# Notebook: substitutions in a three-helix minibinder against a PH domain-containing protein

Target, PH domain-containing protein from Bacillota (possibly one domain of it): MGVPKIDLPEEEMKKWLNHIALICLSEDFQNLKKELEKIYLQASTEEDAQIAAFQDALYAFLAQEEDEQTCQTGAN

Starting binder, a 94-residue minibinder: SSMSLREMLDQLMEIFNEMKARKEKSPDDIELISILEDLITSMHNIISAQEALRSASGKDAKKLRRMLDKNVSSAAHAHLALTKFIERWERRHA

This is the structural model for those sequences.
């Protein structure tokens, strides 16, 4: 009988939140978002800067995926 | 290369379904489920629109671009809500 498994609701929530963060935001995405946030903070509120930075980072991520799809298929 | 948007969506769906399957849900559980639902819906619509855009033209492409842009905005707002939720939750449980 080793250390008992902890199934407390708070421990489970913490595991979920950590896992969600790892899934949703790769290190490259996070670094890009942080740099864009610094730029947008010069001219906007913190919340508006976070929104704009996430959008720009997501558009960059989508464009990168399109490039990978094009290379893989060899079409267009 | 890195995890694709589809892979991210699939993993988020797995967590979401796990959370929804719990018999008892706290107010925090309910709030997080709602935020994840918004994020997942937005990502699904983004992926669908991007895939459809590869073969669309004219008015159809314009409509799909508008749908994509709307859901990028929705995803960003859901992500902000998630960030705020995490900050509040950690503050309460530190």

## The site

The structures here are computed models, and whether a substitution raises, lowers or preserves binding is also a computed judgment, not a measurement.

The target offers a mostly helical surface. Its greasy residues include L17, I20, I23, F54, L58, F61 and L62, with acidic residues such as E10, E12, E47, E65 and E66 among and around them. In the starting model, all three binder helices touch this surface. Helix 1 lays L5, M8, L12 and I15 along it; helix 2 contributes L32, I46 and Q50; helix 3 brings D69, V72, A76, L80, F85 and W89. Binder R22, in the loop after helix 1, pairs with the target's E12. Each trial below changes one binder residue in the best design so far.

## Trial 1: D29→L

With D29→L, the predicted affinity of the binder for the target stays about where it was, so the substitution is not carried forward. D29, on binder helix 2, only grazes the target's M13 and W16. L29 rests firmly against both, but binder M8 loses I23, L32 loses I20 and F85 loses M13. The new greasy contact may simply be offset by those losses.

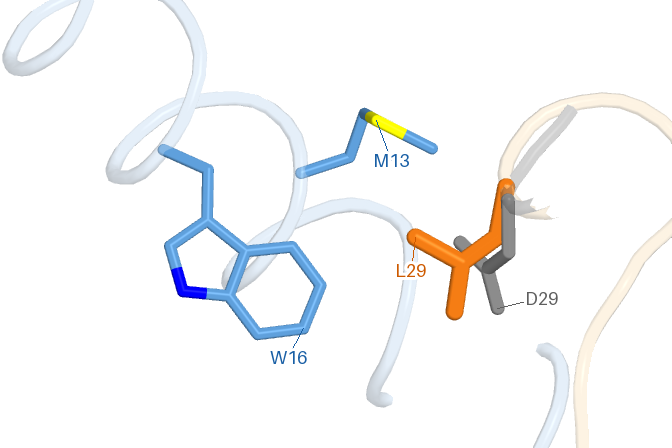
D29→L in close-up, with the old side chain in gray, the new one in orange and the target's M13 and W16 in blue. Each close-up shows one of several predicted models, with close polar atoms joined by dashes; some don't hold up in repeat predictions, and the text doesn't count them.

## Trial 2: A76→V

In simulations of the complex with the target, the A76→V variant is predicted to bind less favorably than the best design so far, which stays unchanged. A76 sits on binder helix 3, where its small side chain touches the target's I51, F54 and Q55. The model does not place V76 reliably, so its contacts cannot be read. Valine's extra bulk may suit this spot poorly.

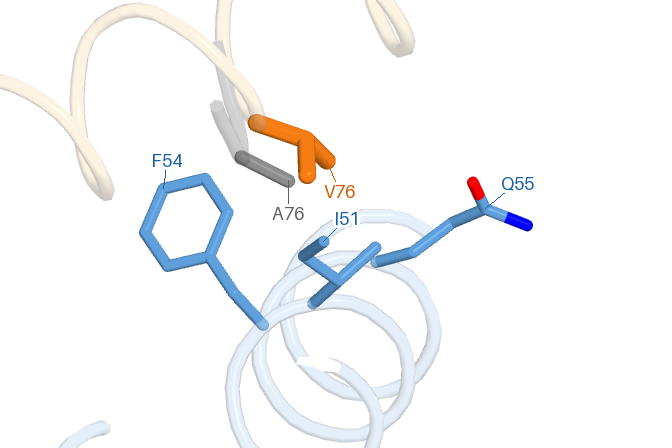
A76→V in close-up, with the target's I51, F54 and Q55.

## Trial 3: H79→N

Predicted affinity annotation for H79→N: no clear departure from the best design so far, which remains in place. H79, on binder helix 3, lies against the target's K33 and F54. The smaller N79 keeps F54 and gives up K33, while the hydrogen bond from the backbone of binder L5 to the target's E65 disappears. The K33 contact seems to matter little here.

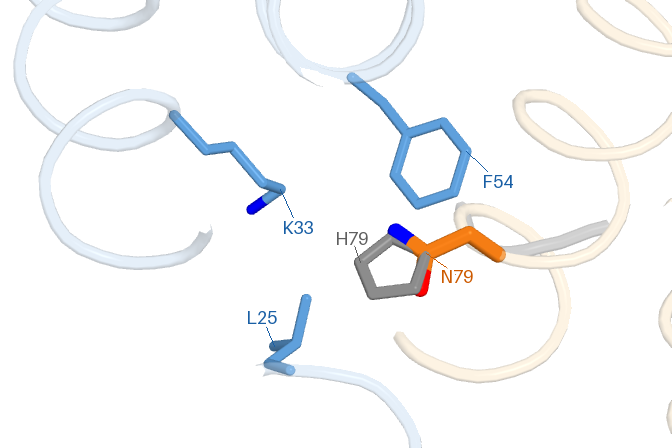
H79→N in close-up, with the target's L25, K33 and F54.

## Trial 4: A75→L

Incorporating A75→L is predicted to boost affinity, and the substitution is carried forward. On binder helix 3, A75 makes only slight contact with the target's F54 and L58; L75 presses against both. Elsewhere, binder L5 loses its contacts with L62 and E65, and the side chain of Q50 loses a hydrogen bond to the backbone of L62. A larger greasy side chain beside two greasy target residues plausibly outweighs those losses.

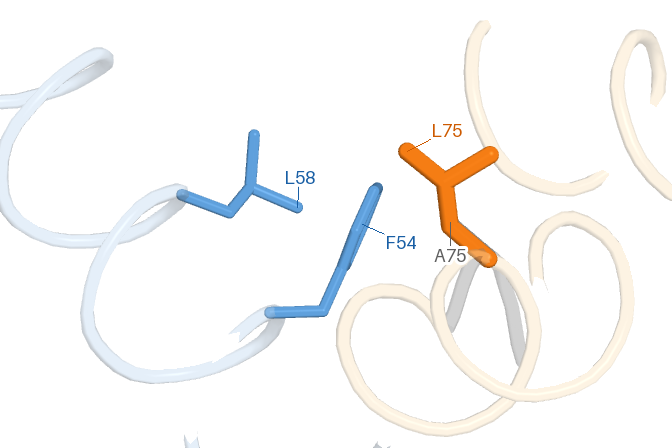
A75→L in close-up, with the target's F54 and L58.

## Trial 5: Q11→L

If Q11→L goes ahead, the best design so far is expected to be roughly matched as a binder of the target; it is kept as it is. Q11, on binder helix 1, lies against the target's I23, and L11 does the same. Leucine is the greasier partner for an isoleucine, but the contact is already there, which may be why little changes.

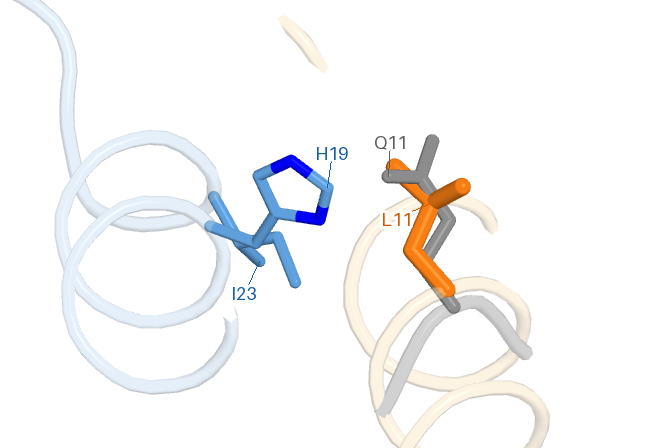
Q11→L in close-up, with the target's H19 and I23.

## Trial 6: S2→H

When S2→H is modeled, the complex with the target is predicted to be about as stable as before, and the substitution is not carried forward. S2 lies in the loop ahead of binder helix 1, with a faint contact to the target's S26. H2 swaps that for an equally faint one to E68. With so little contact either way, the side chain probably has little influence.

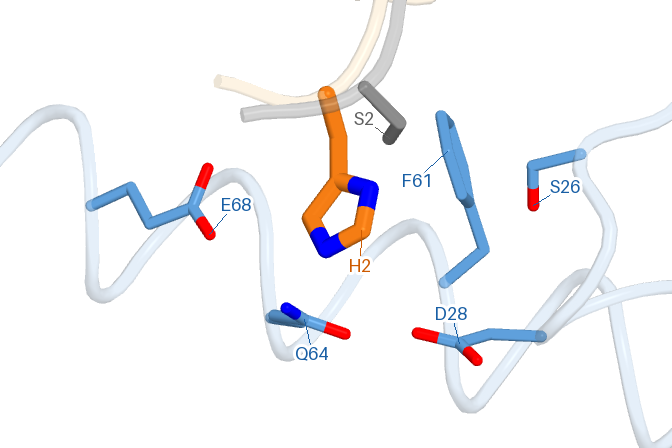
S2→H in close-up, with the target's S26, D28, F61, Q64 and E68.

## Trial 7: D69→M

With D69→M, the predicted affinity of the binder for the target falls by a large margin, and the best design so far stands. D69, on binder helix 3, forms a hydrogen bond with the target's Y59. The position of M69 is not modeled reliably, so no new contacts can be described. Methionine's side chain is greasy and cannot replace the aspartate in that bond, a likely source of the loss.

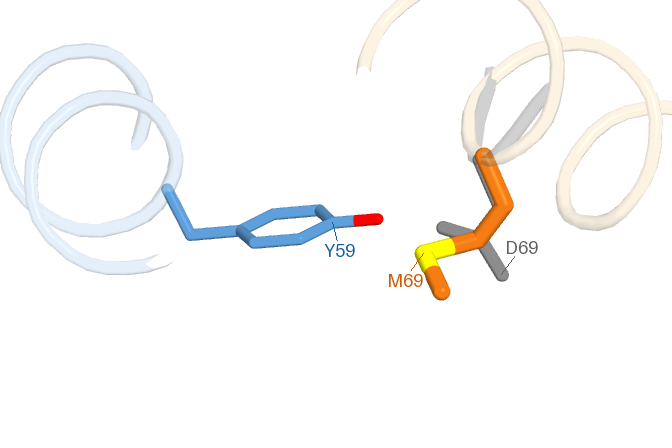
D69→M in close-up, with the variant laid onto the earlier design's pose and the target's Y59 shown.

## Trial 8: R22→F

In simulations of the complex with the target, the R22→F variant is predicted to bind about as favorably as the best design so far, which is retained. R22, in the loop between binder helices 1 and 2, has a salt bridge with the target's E12 and also touches W16. F22 has neither contact and leans on the target's L8 instead. That greasy contact may make up for the lost charge pairing.

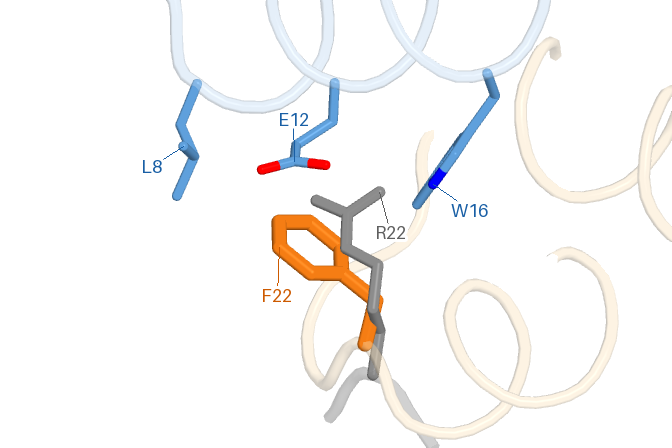
R22→F in close-up, with the target's L8, E12 and W16.

## Trial 9: H79→N

Predicted affinity annotation for H79→N: improvement over the best design so far, which now carries L75. The substitution is carried forward. H79 on binder helix 3 touches the target's F54, and so does N79. Elsewhere, binder M3 gains I23 and A76 regains Q55, while L82 loses I20. These modest shifts do not clearly explain the gain. The same substitution made no clear difference before L75 was present, but whether L75 is the reason remains open.

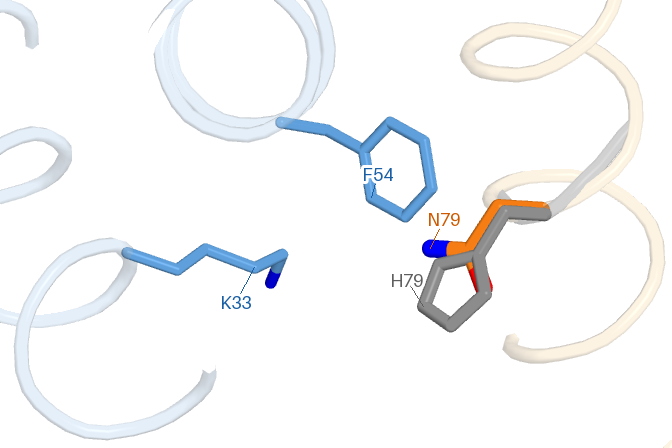
H79→N in close-up, made on the design carrying L75, with the target's K33 and F54.

## Trial 10: Q50→L

Incorporating Q50→L is predicted to reduce affinity greatly, so the best design so far does not change. Q50, on binder helix 2, lies against the target's L62, and L50 keeps that contact. Binder A76 loses its touch on Q55. Since the greasy contact survives, the cost may lie in losing glutamine's polar group close to the target's acidic E66, though the contacts do not prove it.

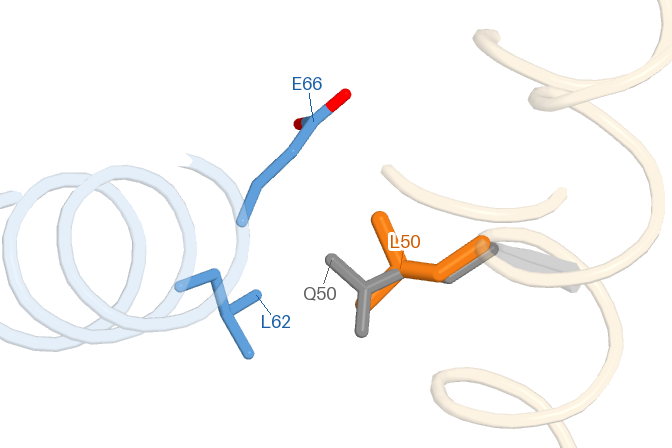
Q50→L in close-up, with the target's L62 and E66.

## Trial 11: A76→D

If A76→D goes ahead, the best design so far is expected to be by far the better binder of the target, and it is kept. A76 on binder helix 3 nestles against the target's I51, F54 and Q55. D76 instead forms a salt bridge with K33 but sits near E37, which carries the same negative charge. The whole binder shifts: M8 loses F61 and I46 loses L62, while L5 reaches L32, M8 reaches F29 and Q11 hydrogen-bonds to H19. A charged side chain probably fits badly beside I51 and F54, and the new salt bridge does not compensate.

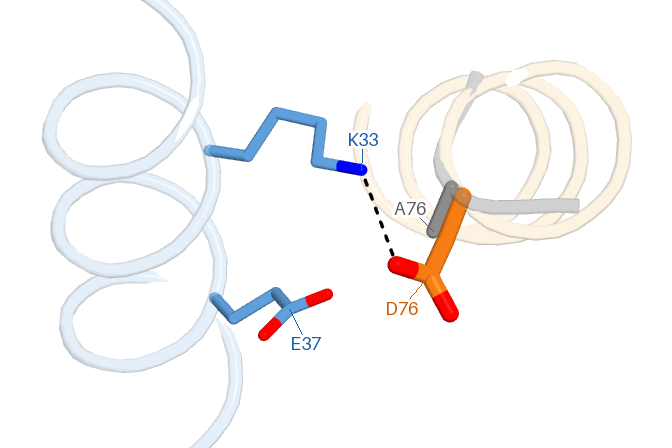
A76→D in close-up, with the old binder laid onto the new pose and the target's K33 and E37 shown.

## Trial 12: L5→N

When L5→N is modeled, the complex with the target is predicted to be strongly destabilized, and the substitution is dropped. L5 begins the contact surface of binder helix 1, and its backbone hydrogen-bonds to the target's E65. N5 loses that bond and only brushes L62 and E65. Binder M8 also loses F61, R22 loses W16 and L32 loses L17, against small gains by Q50 and L82. The same backbone bond vanished in trial 3 without clear cost, so replacing a greasy side chain with a polar one near L62 is a plausible part of the problem.

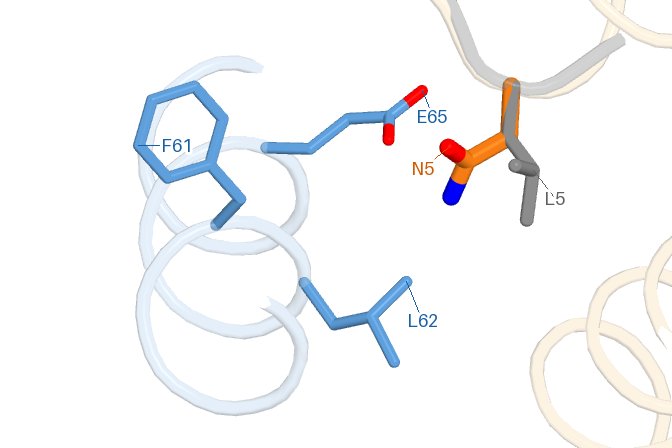
L5→N in close-up, with the target's F61, L62 and E65.

## Trial 13: A76→V

With A76→V, now tried alongside L75 and N79, the predicted affinity of the binder for the target falls by a large margin. The best design so far keeps A76. On binder helix 3, V76 touches the same target residues as the alanine: I51, F54 and Q55. Its neighbors do less well, as V72 loses Q55 and L75 loses F54; M3 loses I23 too, while L82 gains I20 and C24. The added bulk may crowd the helix's neighboring contacts.

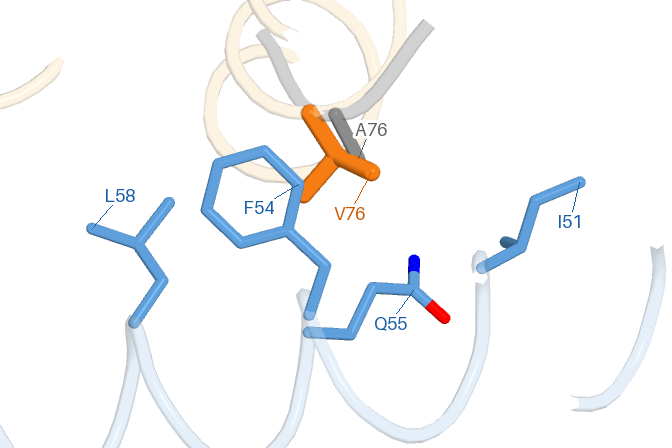
A76→V in close-up, made on the design carrying L75 and N79, with the target's I51, F54, Q55 and L58.

## Trial 14: R22→K

In simulations of the complex with the target, the R22→K variant is predicted to bind more favorably than the best design so far, and K22 is carried forward. R22, in the loop after binder helix 1, is now modeled against the target's W16 without its earlier salt bridge. K22 lies against E12 and forms a salt bridge with it. Binder M8 loses F61 and L12 loses I20, while binder E18 no longer sits near the like-charged E12. Pairing opposite charges may help, but F22 held its own without any, so this explanation is tentative.

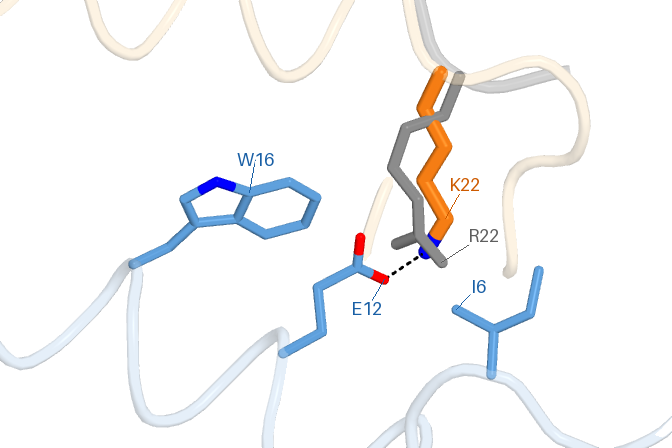
R22→K in close-up, with the target's I6, E12 and W16.

## Trial 15: L75→A

Predicted affinity annotation for L75→A: large decline from the best design so far, which keeps its leucine. The substitution restores the starting residue on binder helix 3 while N79 and K22 stay. L75 lies against the target's F54 and L58; A75 only skims them. Binder L5 gains L58, M8 trades L25 for F61 and L32 gains L17, yet these do not make up the difference. The likely cause is the lost greasy contact, in line with trial 4.

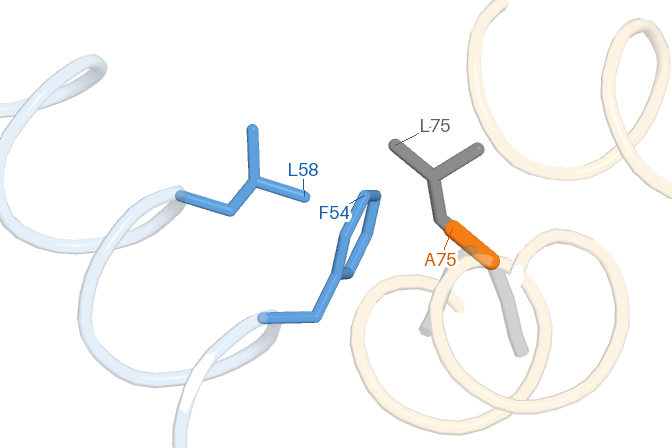
L75→A in close-up, with the target's F54 and L58.

## Trial 16: Q50→D

Incorporating Q50→D is predicted to reduce affinity, and Q50 stays. On binder helix 2, Q50 rests against the target's L62, whereas D50 scarcely meets it. Binder M8 gains C24 and L32 gains L17, without rescuing the design. Aspartate is shorter than glutamine and adds a negative charge near the target's E65 and E66, which probably repel it.

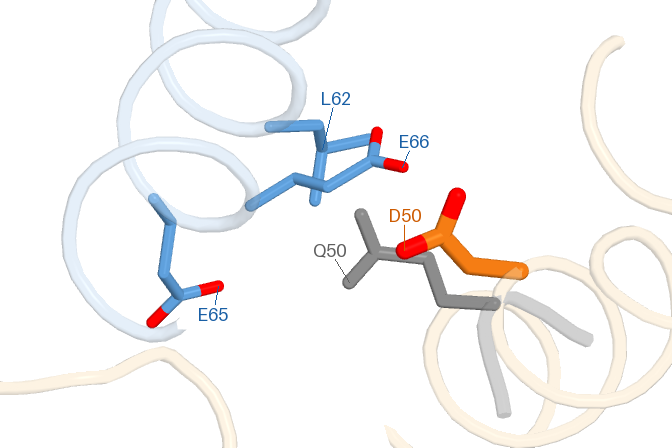
Q50→D in close-up, with the target's L62, E65 and E66.

## The final design

The overall best design carries three substitutions: A75→L, H79→N and R22→K. It is predicted to bind far better than the starting design, and its interface is modeled with confidence.

Final binder: SSMSLREMLDQLMEIFNEMKAKKEKSPDDIELISILEDLITSMHNIISAQEALRSASGKDAKKLRRMLDKNVSSLAHANLALTKFIERWERRHA

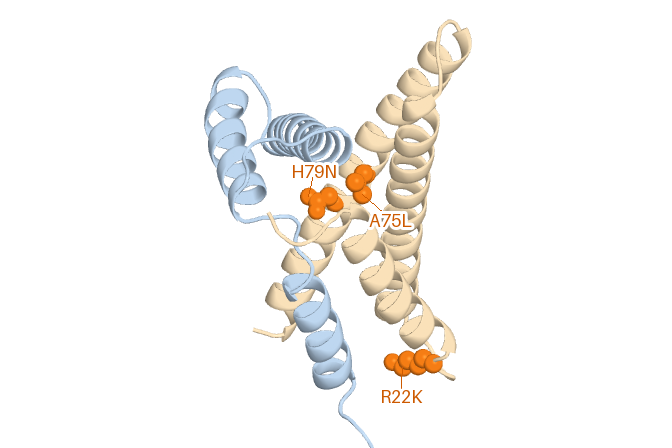
The whole final complex, with the target in pale blue, the binder in pale orange and the side chains that differ from the start as orange spheres.

## What this target wants from a binder

The predictions favor a binder whose third helix fits closely against the target's F54 and L58. Position 75 wants a large greasy side chain: leucine helps when added and costs heavily when removed. One turn of thought further, at position 76, the preference reverses. Alanine is favored beside I51, F54 and Q55, while valine and aspartate both do worse, so bulk and charge are best avoided there. Position 69 favors aspartate, which hydrogen-bonds to Y59; greasy methionine is a poor substitute. At position 79, asparagine is favored over histidine only once L75 is present, for reasons the contacts leave unclear.

On helix 1, position 5 favors leucine over polar asparagine near L62 and E65. On helix 2, position 50 favors glutamine, which is polar but uncharged. Leucine gives up the polarity and aspartate adds a negative charge beside acidic residues, and both are predicted to weaken binding.

In the loop, position 22 favors lysine, perhaps for its salt bridge with E12, though phenylalanine's even showing against arginine leaves that reason uncertain. Positions 2, 11 and 29 appear tolerant of the single changes tried. Other contacts, such as I15 on W16, K84 on E47 and W89 on L17, belong to the modeled interface but are untested here, so their importance remains an open question.